# A minibinder against the PB1 domain of rice auxin response factor 1

The binder covered a largely acidic surface on the PB1 domain of auxin response factor 1 from *Oryza sativa* subsp. *japonica*, where aspartates and glutamates lay alongside methionines. All structures and outcomes were computed, not measured.

Target sequence: RTRIKVQMHGNAVGRAVDLANLDGYEQLMNELEEMFNIKDLKQKWKVAFTDDEGDTMEVGDDPWLEFCQMVRKIVLYPIEDEKKIEPHPK

Starting binder, 91 residues: GPPYEVYPLSREMAERARERRREIVAEFGAFEDPEAERIVREIIEAILRERVVSEEMIEEVESLRGRIPPKVYLMLMKLLLKARRAARAAQ

Folding the sequences together gives this model.
């Protein structure tokens, strides 16, 4: 499986990323930035994934090859800072 | 070389490791490489005996890719990586 559902938390409409043409987390983050028109993704969003056992984990902590075998869905969560500034106002 | 970092198992991860041992043991006898089978057996037993996962174990299992059934490889790698992640989150 190389096409993975990606969605922003709280948004029912998802998109898909194809991992087959990516060779690492940098390319994945660039693809997500383009897909959602986000700047500075890692600074403003937590990027998480779920696997086939139902665990939710942060993207980037695992070797790339094993991540690609484990991942079933990616979800982007906005990061709340200490000042409670919304990264994307509604 | 330098000492490998060691990650203690939580109760949940120890229970998962016991379940994975049962599943992995069910695949013994089907390995094409008896040395690789012995290494897998030693790793899963050491995890349960010592109640830890180590970077050395992760490297050993990575080196077995292509020498053990892919199902066993993924079960063992997922266990090791999740145990490391859980231990790091508890710090």
């Amino acid at each position: 499986r190389t096409r993975i559902k990606v969605q922003m938390h709280g948004n029912a409409v998802g998109r898909a990323v194809d991992l087959a043409n990516l060779d690492g987390y940098e390319q994945l983050m660039n693809e997500l930035e383009e897909m959602f028109n986000i700047k500075d993704l890692k600074q403003k969003w937590k990027v998480a994934f779920t696997d086939d056992e139902g665990d939710t984990m942060e993207v980037g902590d695992d070797p790339w090859l094993e991540f690609c075998q484990m991942v079933r869905k990616i979800v982007l969560y906005p990061i709340e800072d200490e000042k409670k500034i919304e990264p994307h106002p509604k | 070389g330098p000492p490998y970092e060691v990650y203690p198992l939580s109760r949940e991860m120890a229970e998962r490791a016991r379940e994975r041992r049962r599943e992995i043991v069910a695949e013994f006898g089907a390995f094409e490489d008896p040395e690789a089978e012995r290494i897998v057996r030693e790793i899963i037993e050491a995890i349960l005996r010592e109640r830890v996962v180590s970077e050395e174990m992760i490297e050993e299992v990575e080196s077995l890719r292509g020498r053990i059934p892919p199902k066993v490889y993924l079960m063992l790698m997922k266990l090791l990586l999740k145990a490391r992640r859980a231990a790091r989150a508890a710090q």

Most initial contacts came from the binder's fourth helix. Each step introduced mutations into the baseline, the best design up to that point.

## The acidic loop and the target helix

Step 1 combined R16N and Y73Q. Binder Arg16, in helix 1, had formed salt bridges with target Glu53 and Asp55, while Tyr73, in helix 4, had hydrogen-bonded to target Glu66. In this binder, the pair was predicted to reduce binding. No reliable pose emerged, possibly because asparagine could not replace arginine's attraction to the carboxylates.

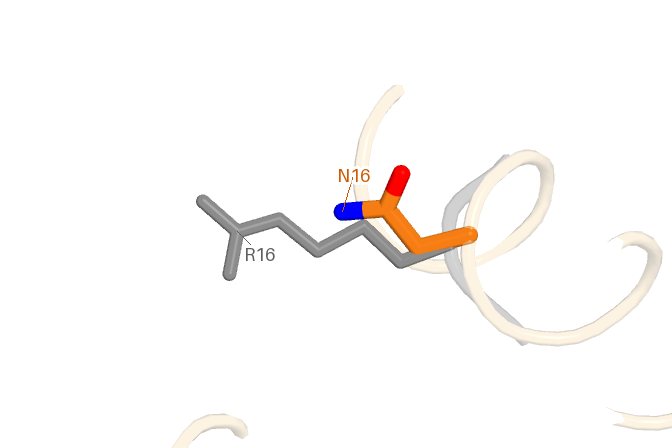
R16N, with the old binder overlaid on the new pose, the old side chain gray and the new orange; target residues, blue in close-ups, were too distant to draw. Dashes in these pictures mark polar contacts in a single prediction; the description keeps to bonds found in a majority of the models.

Step 2 made M77I and L80R in helix 4, where Met77 had rested against target Glu66 and Leu80 had lacked a steady partner. Predicted affinity went down. The binder could not be placed with confidence, leaving the cause unclear.

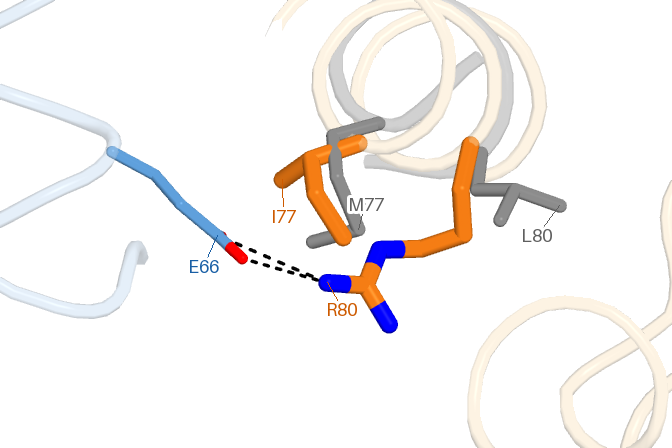
M77I and L80R, with target Glu66.

Step 3 paired M77I, again beside target Glu66, with S63A at a noncontacting position in helix 3. Modelled binding appeared essentially unchanged, and the baseline stood. Binder Ile77 still met target Glu66, suggesting that either hydrophobic side chain could serve in this setting.

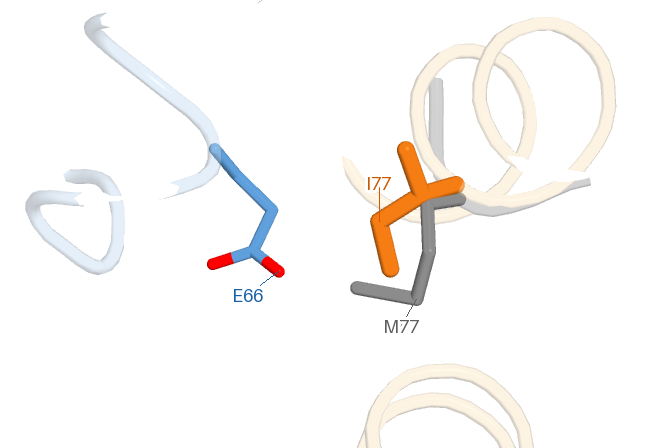
M77I, with target Glu66.

Step 4 introduced K78W and L81I in helix 4. Lys78 had paired with target Asp52 and touched Met70, while binder Leu81 had lain against target Pro63 and Glu66. If tested, the variant would be expected to come out level with the baseline, which was retained. The tryptophan contacted target Phe49, Asp62, Glu66 and Met70 and hydrogen-bonded to Asp51, whereas the isoleucine only grazed Asp62 and Pro63. Aromatic packing may have offset the lost salt bridge.

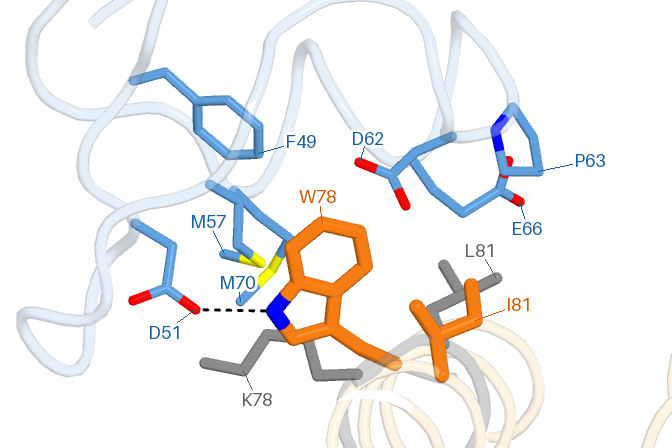
K78W and L81I, with target Phe49, Asp51, Met57, Asp62, Pro63, Glu66 and Met70.

## The binder's fourth helix and its supporting scaffold

Step 5 made I39E in helix 2 and L79V in helix 4, neither at a steady contact. Under these mutations, predicted binding was worse. Both sites stayed off the target, but binder Leu81 lost target Pro63 and Glu66, perhaps through altered packing within the binder.

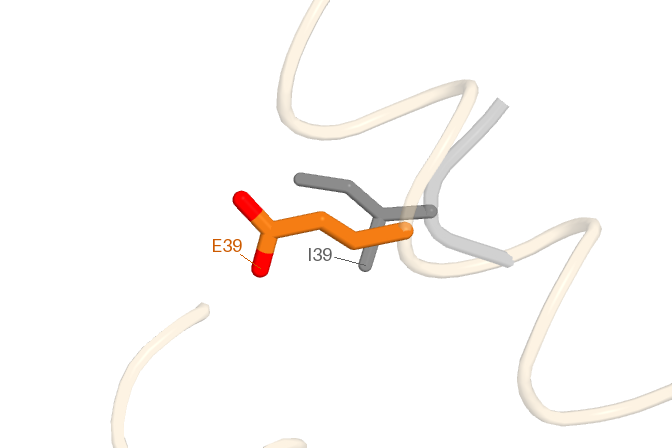
I39E, with no target residue near enough to draw.

Step 6 combined R11E in helix 1 with L80R and L81A. Of the original residues, only Leu81 had engaged the target, at Pro63 and Glu66. The set was computed to underperform the baseline by a wide margin. Without a dependable pose, the loss could not be traced to any one mutation.

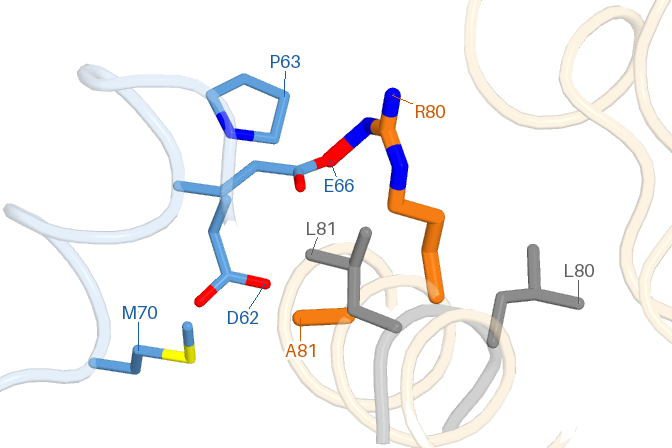
L81A and L80R, with target Asp62, Pro63, Glu66 and Met70.

Step 7 joined M13Q, at a noncontacting site in helix 1, to Y73F, which removed the hydroxyl from target Glu66's hydrogen-bonding partner. The pair was predicted to weaken binding. The phenylalanine leaned on Glu66 and binder Arg88 gained a salt bridge to target Asp61, but lost packing by binder Arg65 and Leu81 may have mattered more.

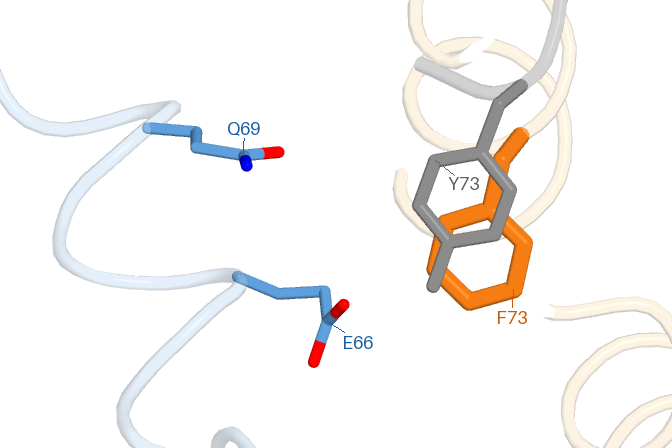
Y73F, with target Glu66 and Gln69.

Step 8 introduced R11E, Y73Q and, also in helix 4, M75A. Only Tyr73 had held a target partner, Glu66. Predicted affinity rose, and this variant became the baseline. None of the new residues steadily touched the target, so contacts did not explain the gain, although the tyrosine's hydrogen bond was evidently dispensable here.

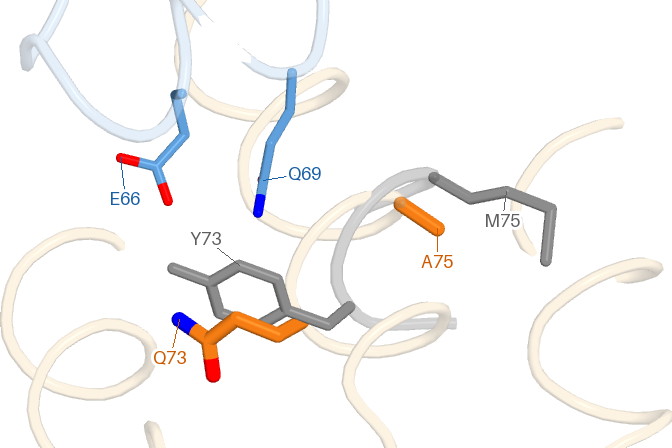
Y73Q and M75A, with target Glu66 and Gln69.

Step 9 combined P34E in helix 2 with K71E and M77I in helix 4. Only Met77 had contacted the target, at Glu66. Modelled binding appeared slightly reduced. The isoleucine kept that contact and neither glutamate made one; their added negative charge may have been unfavorable near an acidic target.

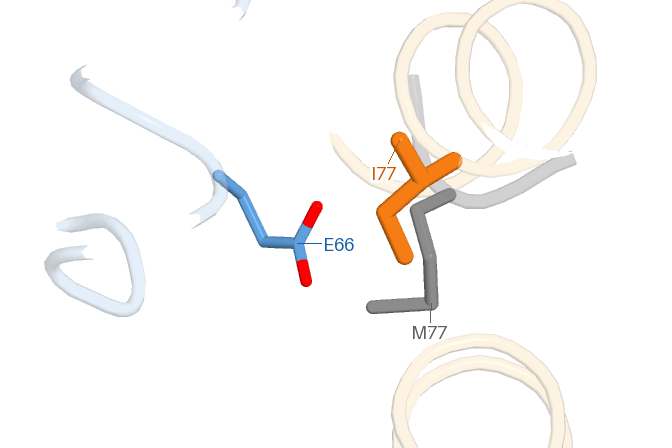
M77I, with target Glu66.

Step 10 made E35D in helix 2 and V61I in helix 3, both at sites without target partners. The variant was expected to finish level with the baseline and was not kept. Both conservative replacements remained out of contact.

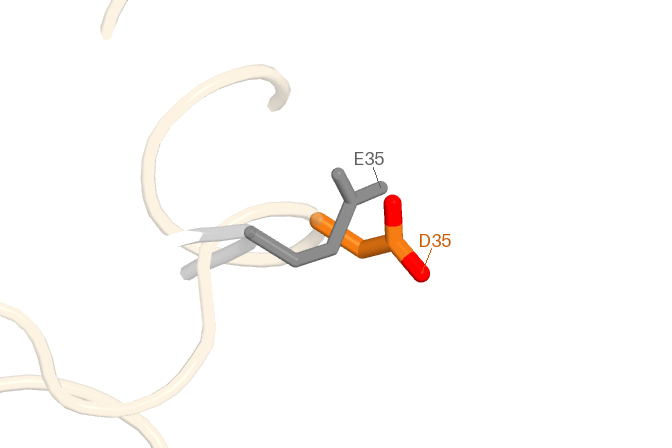
E35D, with no target residue near enough to draw.

## The surface around target Asp62, Glu66 and Met70

Step 11 applied M77I and L80R to the baseline from step 8, in which Met77 touched target Glu66 and Leu80 had no partner. Under these mutations, predicted binding was slightly better, and both were carried forward. The isoleucine met target Pro63 and Glu66, and the arginine formed a salt bridge with Asp62, plausibly improving charge complementarity. The contrast with step 2 suggested that the benefit depended on the surrounding sequence.

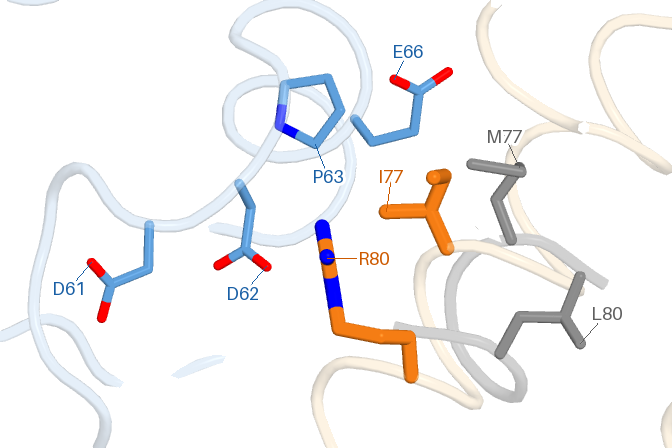
M77I and L80R, with target Asp61, Asp62, Pro63 and Glu66.

Step 12 combined V6E in strand 1, R21F in helix 1 and L81A. The first two sites had made no steady contact, while Leu81 by then lay against target Met57, Asp62 and Met70. The set was computed to outperform the baseline greatly and replaced it.

The alanine touched only target Met70, and the pose shifted. Binder Ile77 reached target Gln69 and Met70, and binder Arg16 regained target Asp55. Target Glu66 lost its salt bridge to binder Arg65 but escaped the like charge of binder Glu62. The smaller side chain may have let the helix settle more favorably, although the other mutations, still out of contact, could have contributed.

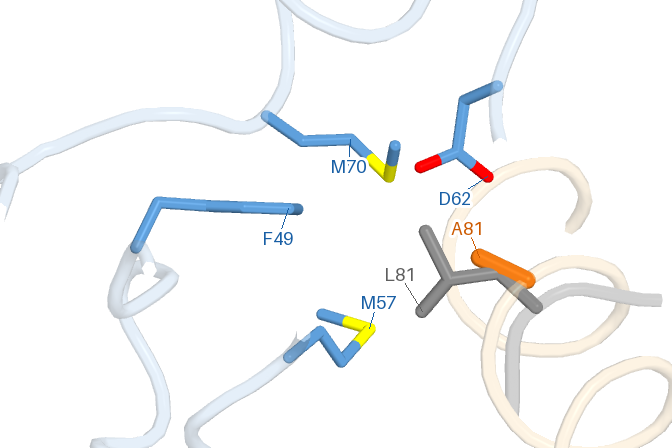
L81A, with target Phe49, Met57, Asp62 and Met70.

Step 13 introduced I77M, A81F and R85K. The isoleucine had contacted target Glu66, Gln69 and Met70, and the alanine Met70. The arginine, further along helix 4, had touched target Met57, hydrogen-bonded to the Glu58 backbone and paired with Asp61 and Asp62. In this binder, the mutations were predicted to reduce binding sharply.

In a shifted pose, the phenylalanine packed broadly, including against target Phe49, Met57 and Phe67, but the methionine disengaged and the lysine lacked the bridge to Asp61. The bulky ring may have gained its contacts by displacing the helix.

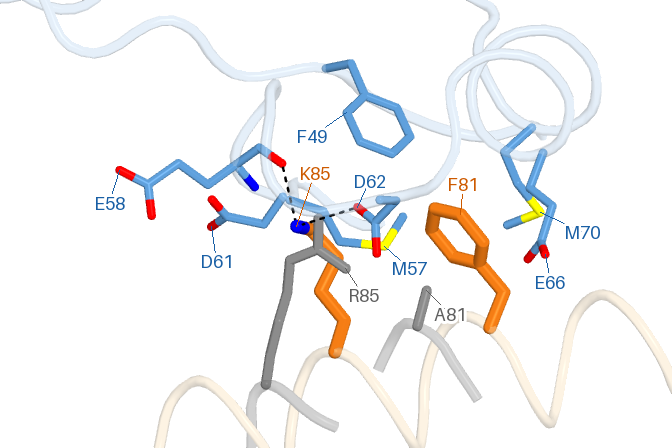
R85K and A81F, with target Phe49, Met57, Glu58, Asp61, Asp62, Glu66 and Met70.

Step 14 made P34R, Q73K and R80L. Binder Pro34 and Gln73 had lacked partners, whereas Arg80 now paired with target Glu66. Predicted affinity fell steeply. Binder Arg34 and Leu80 made no steady contact, and Lys73 only brushed target Gln69. Loss of the Arg80 salt bridge was a plausible cause, even though binder Arg84 took up Glu66.

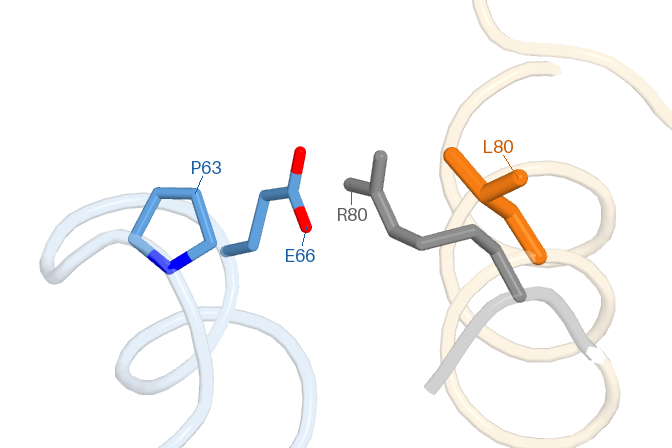
R80L, with target Pro63 and Glu66.

Step 15 combined I77M and R80L, replacing the isoleucine that lay against target Glu66, Gln69 and Met70 and the arginine paired with Glu66. Modelled binding appeared greatly reduced. Neither restored residue held a contact, the pose moved, and binder Ala81 lost target Met70. The arrangement reached in step 12 apparently relied on Ile77, Arg80 or both.

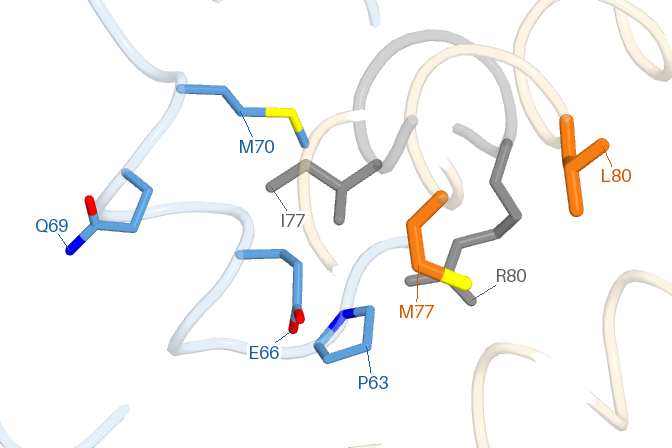
I77M and R80L, with target Pro63, Glu66, Gln69 and Met70.

## The carboxylates from target Asp51 to Asp55

Step 16 introduced R16E and K78M. The arginine had formed salt bridges with target Glu53 and Asp55, and the lysine with Asp52 and Glu53 while touching Asp51 and Met70. If tested, the variant would be expected to fall far behind the baseline. No trustworthy pose was obtained, but reversing one positive charge and removing another probably undermined attraction to this acidic cluster.

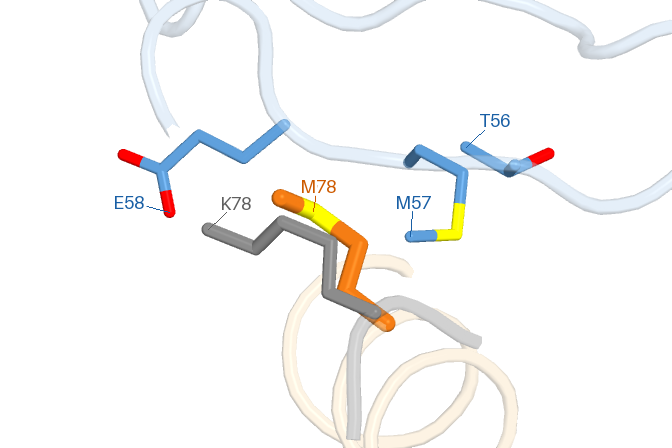
K78M, with the old binder overlaid on the new pose and target Thr56, Met57 and Glu58.

## What the target surface favored

The best design came from step 12 and was predicted to bind far better than the start, with a confidently modelled interface. It carried V6E, R11E, R21F, Y73Q, M75A, M77I, L80R and L81A.

Final sequence: GPPYEEYPLSEEMAERARERFREIVAEFGAFEDPEAERIVREIIEAILRERVVSEEMIEEVESLRGRIPPKVQLALIKLRAKARRAARAAQ

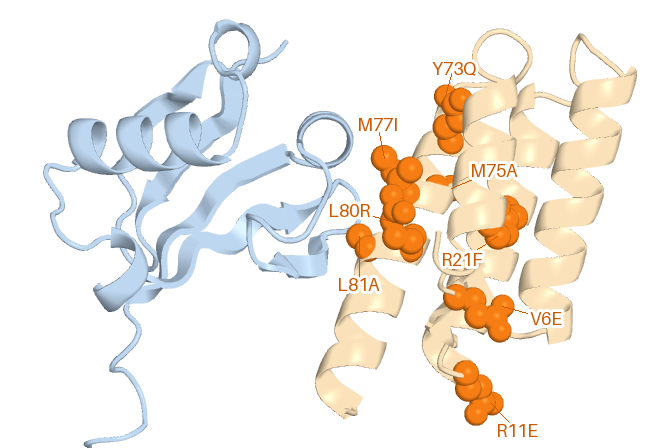
The final complex, with the target pale blue, the binder pale orange and side chains differing from the start as orange spheres.

The predictions favored positive side chains facing the target's carboxylates. Binder Arg16, Lys78 and Lys82 covered target Asp51, Asp52, Glu53 and Asp55. Binder Arg84, Arg85 and Arg88 covered target Asp61 and Asp62, and binder Arg80 met target Glu66. Among these charges, the favored design placed aliphatic side chains against target Met70: leucine at binder position 74, isoleucine at 77 and a small alanine at 81. Position 73 needed no hydrogen bond.

The predictions argued against combinations that removed the positive charge at 16 or, in the final pose, returned 77 to methionine, returned 80 to leucine, or paired a bulky ring at 81 with lysine at 85. These preferences came from grouped mutations and depended on context: R11E, L80R and L81A together sharply lowered predicted binding in the starting binder, yet all belonged to the best design.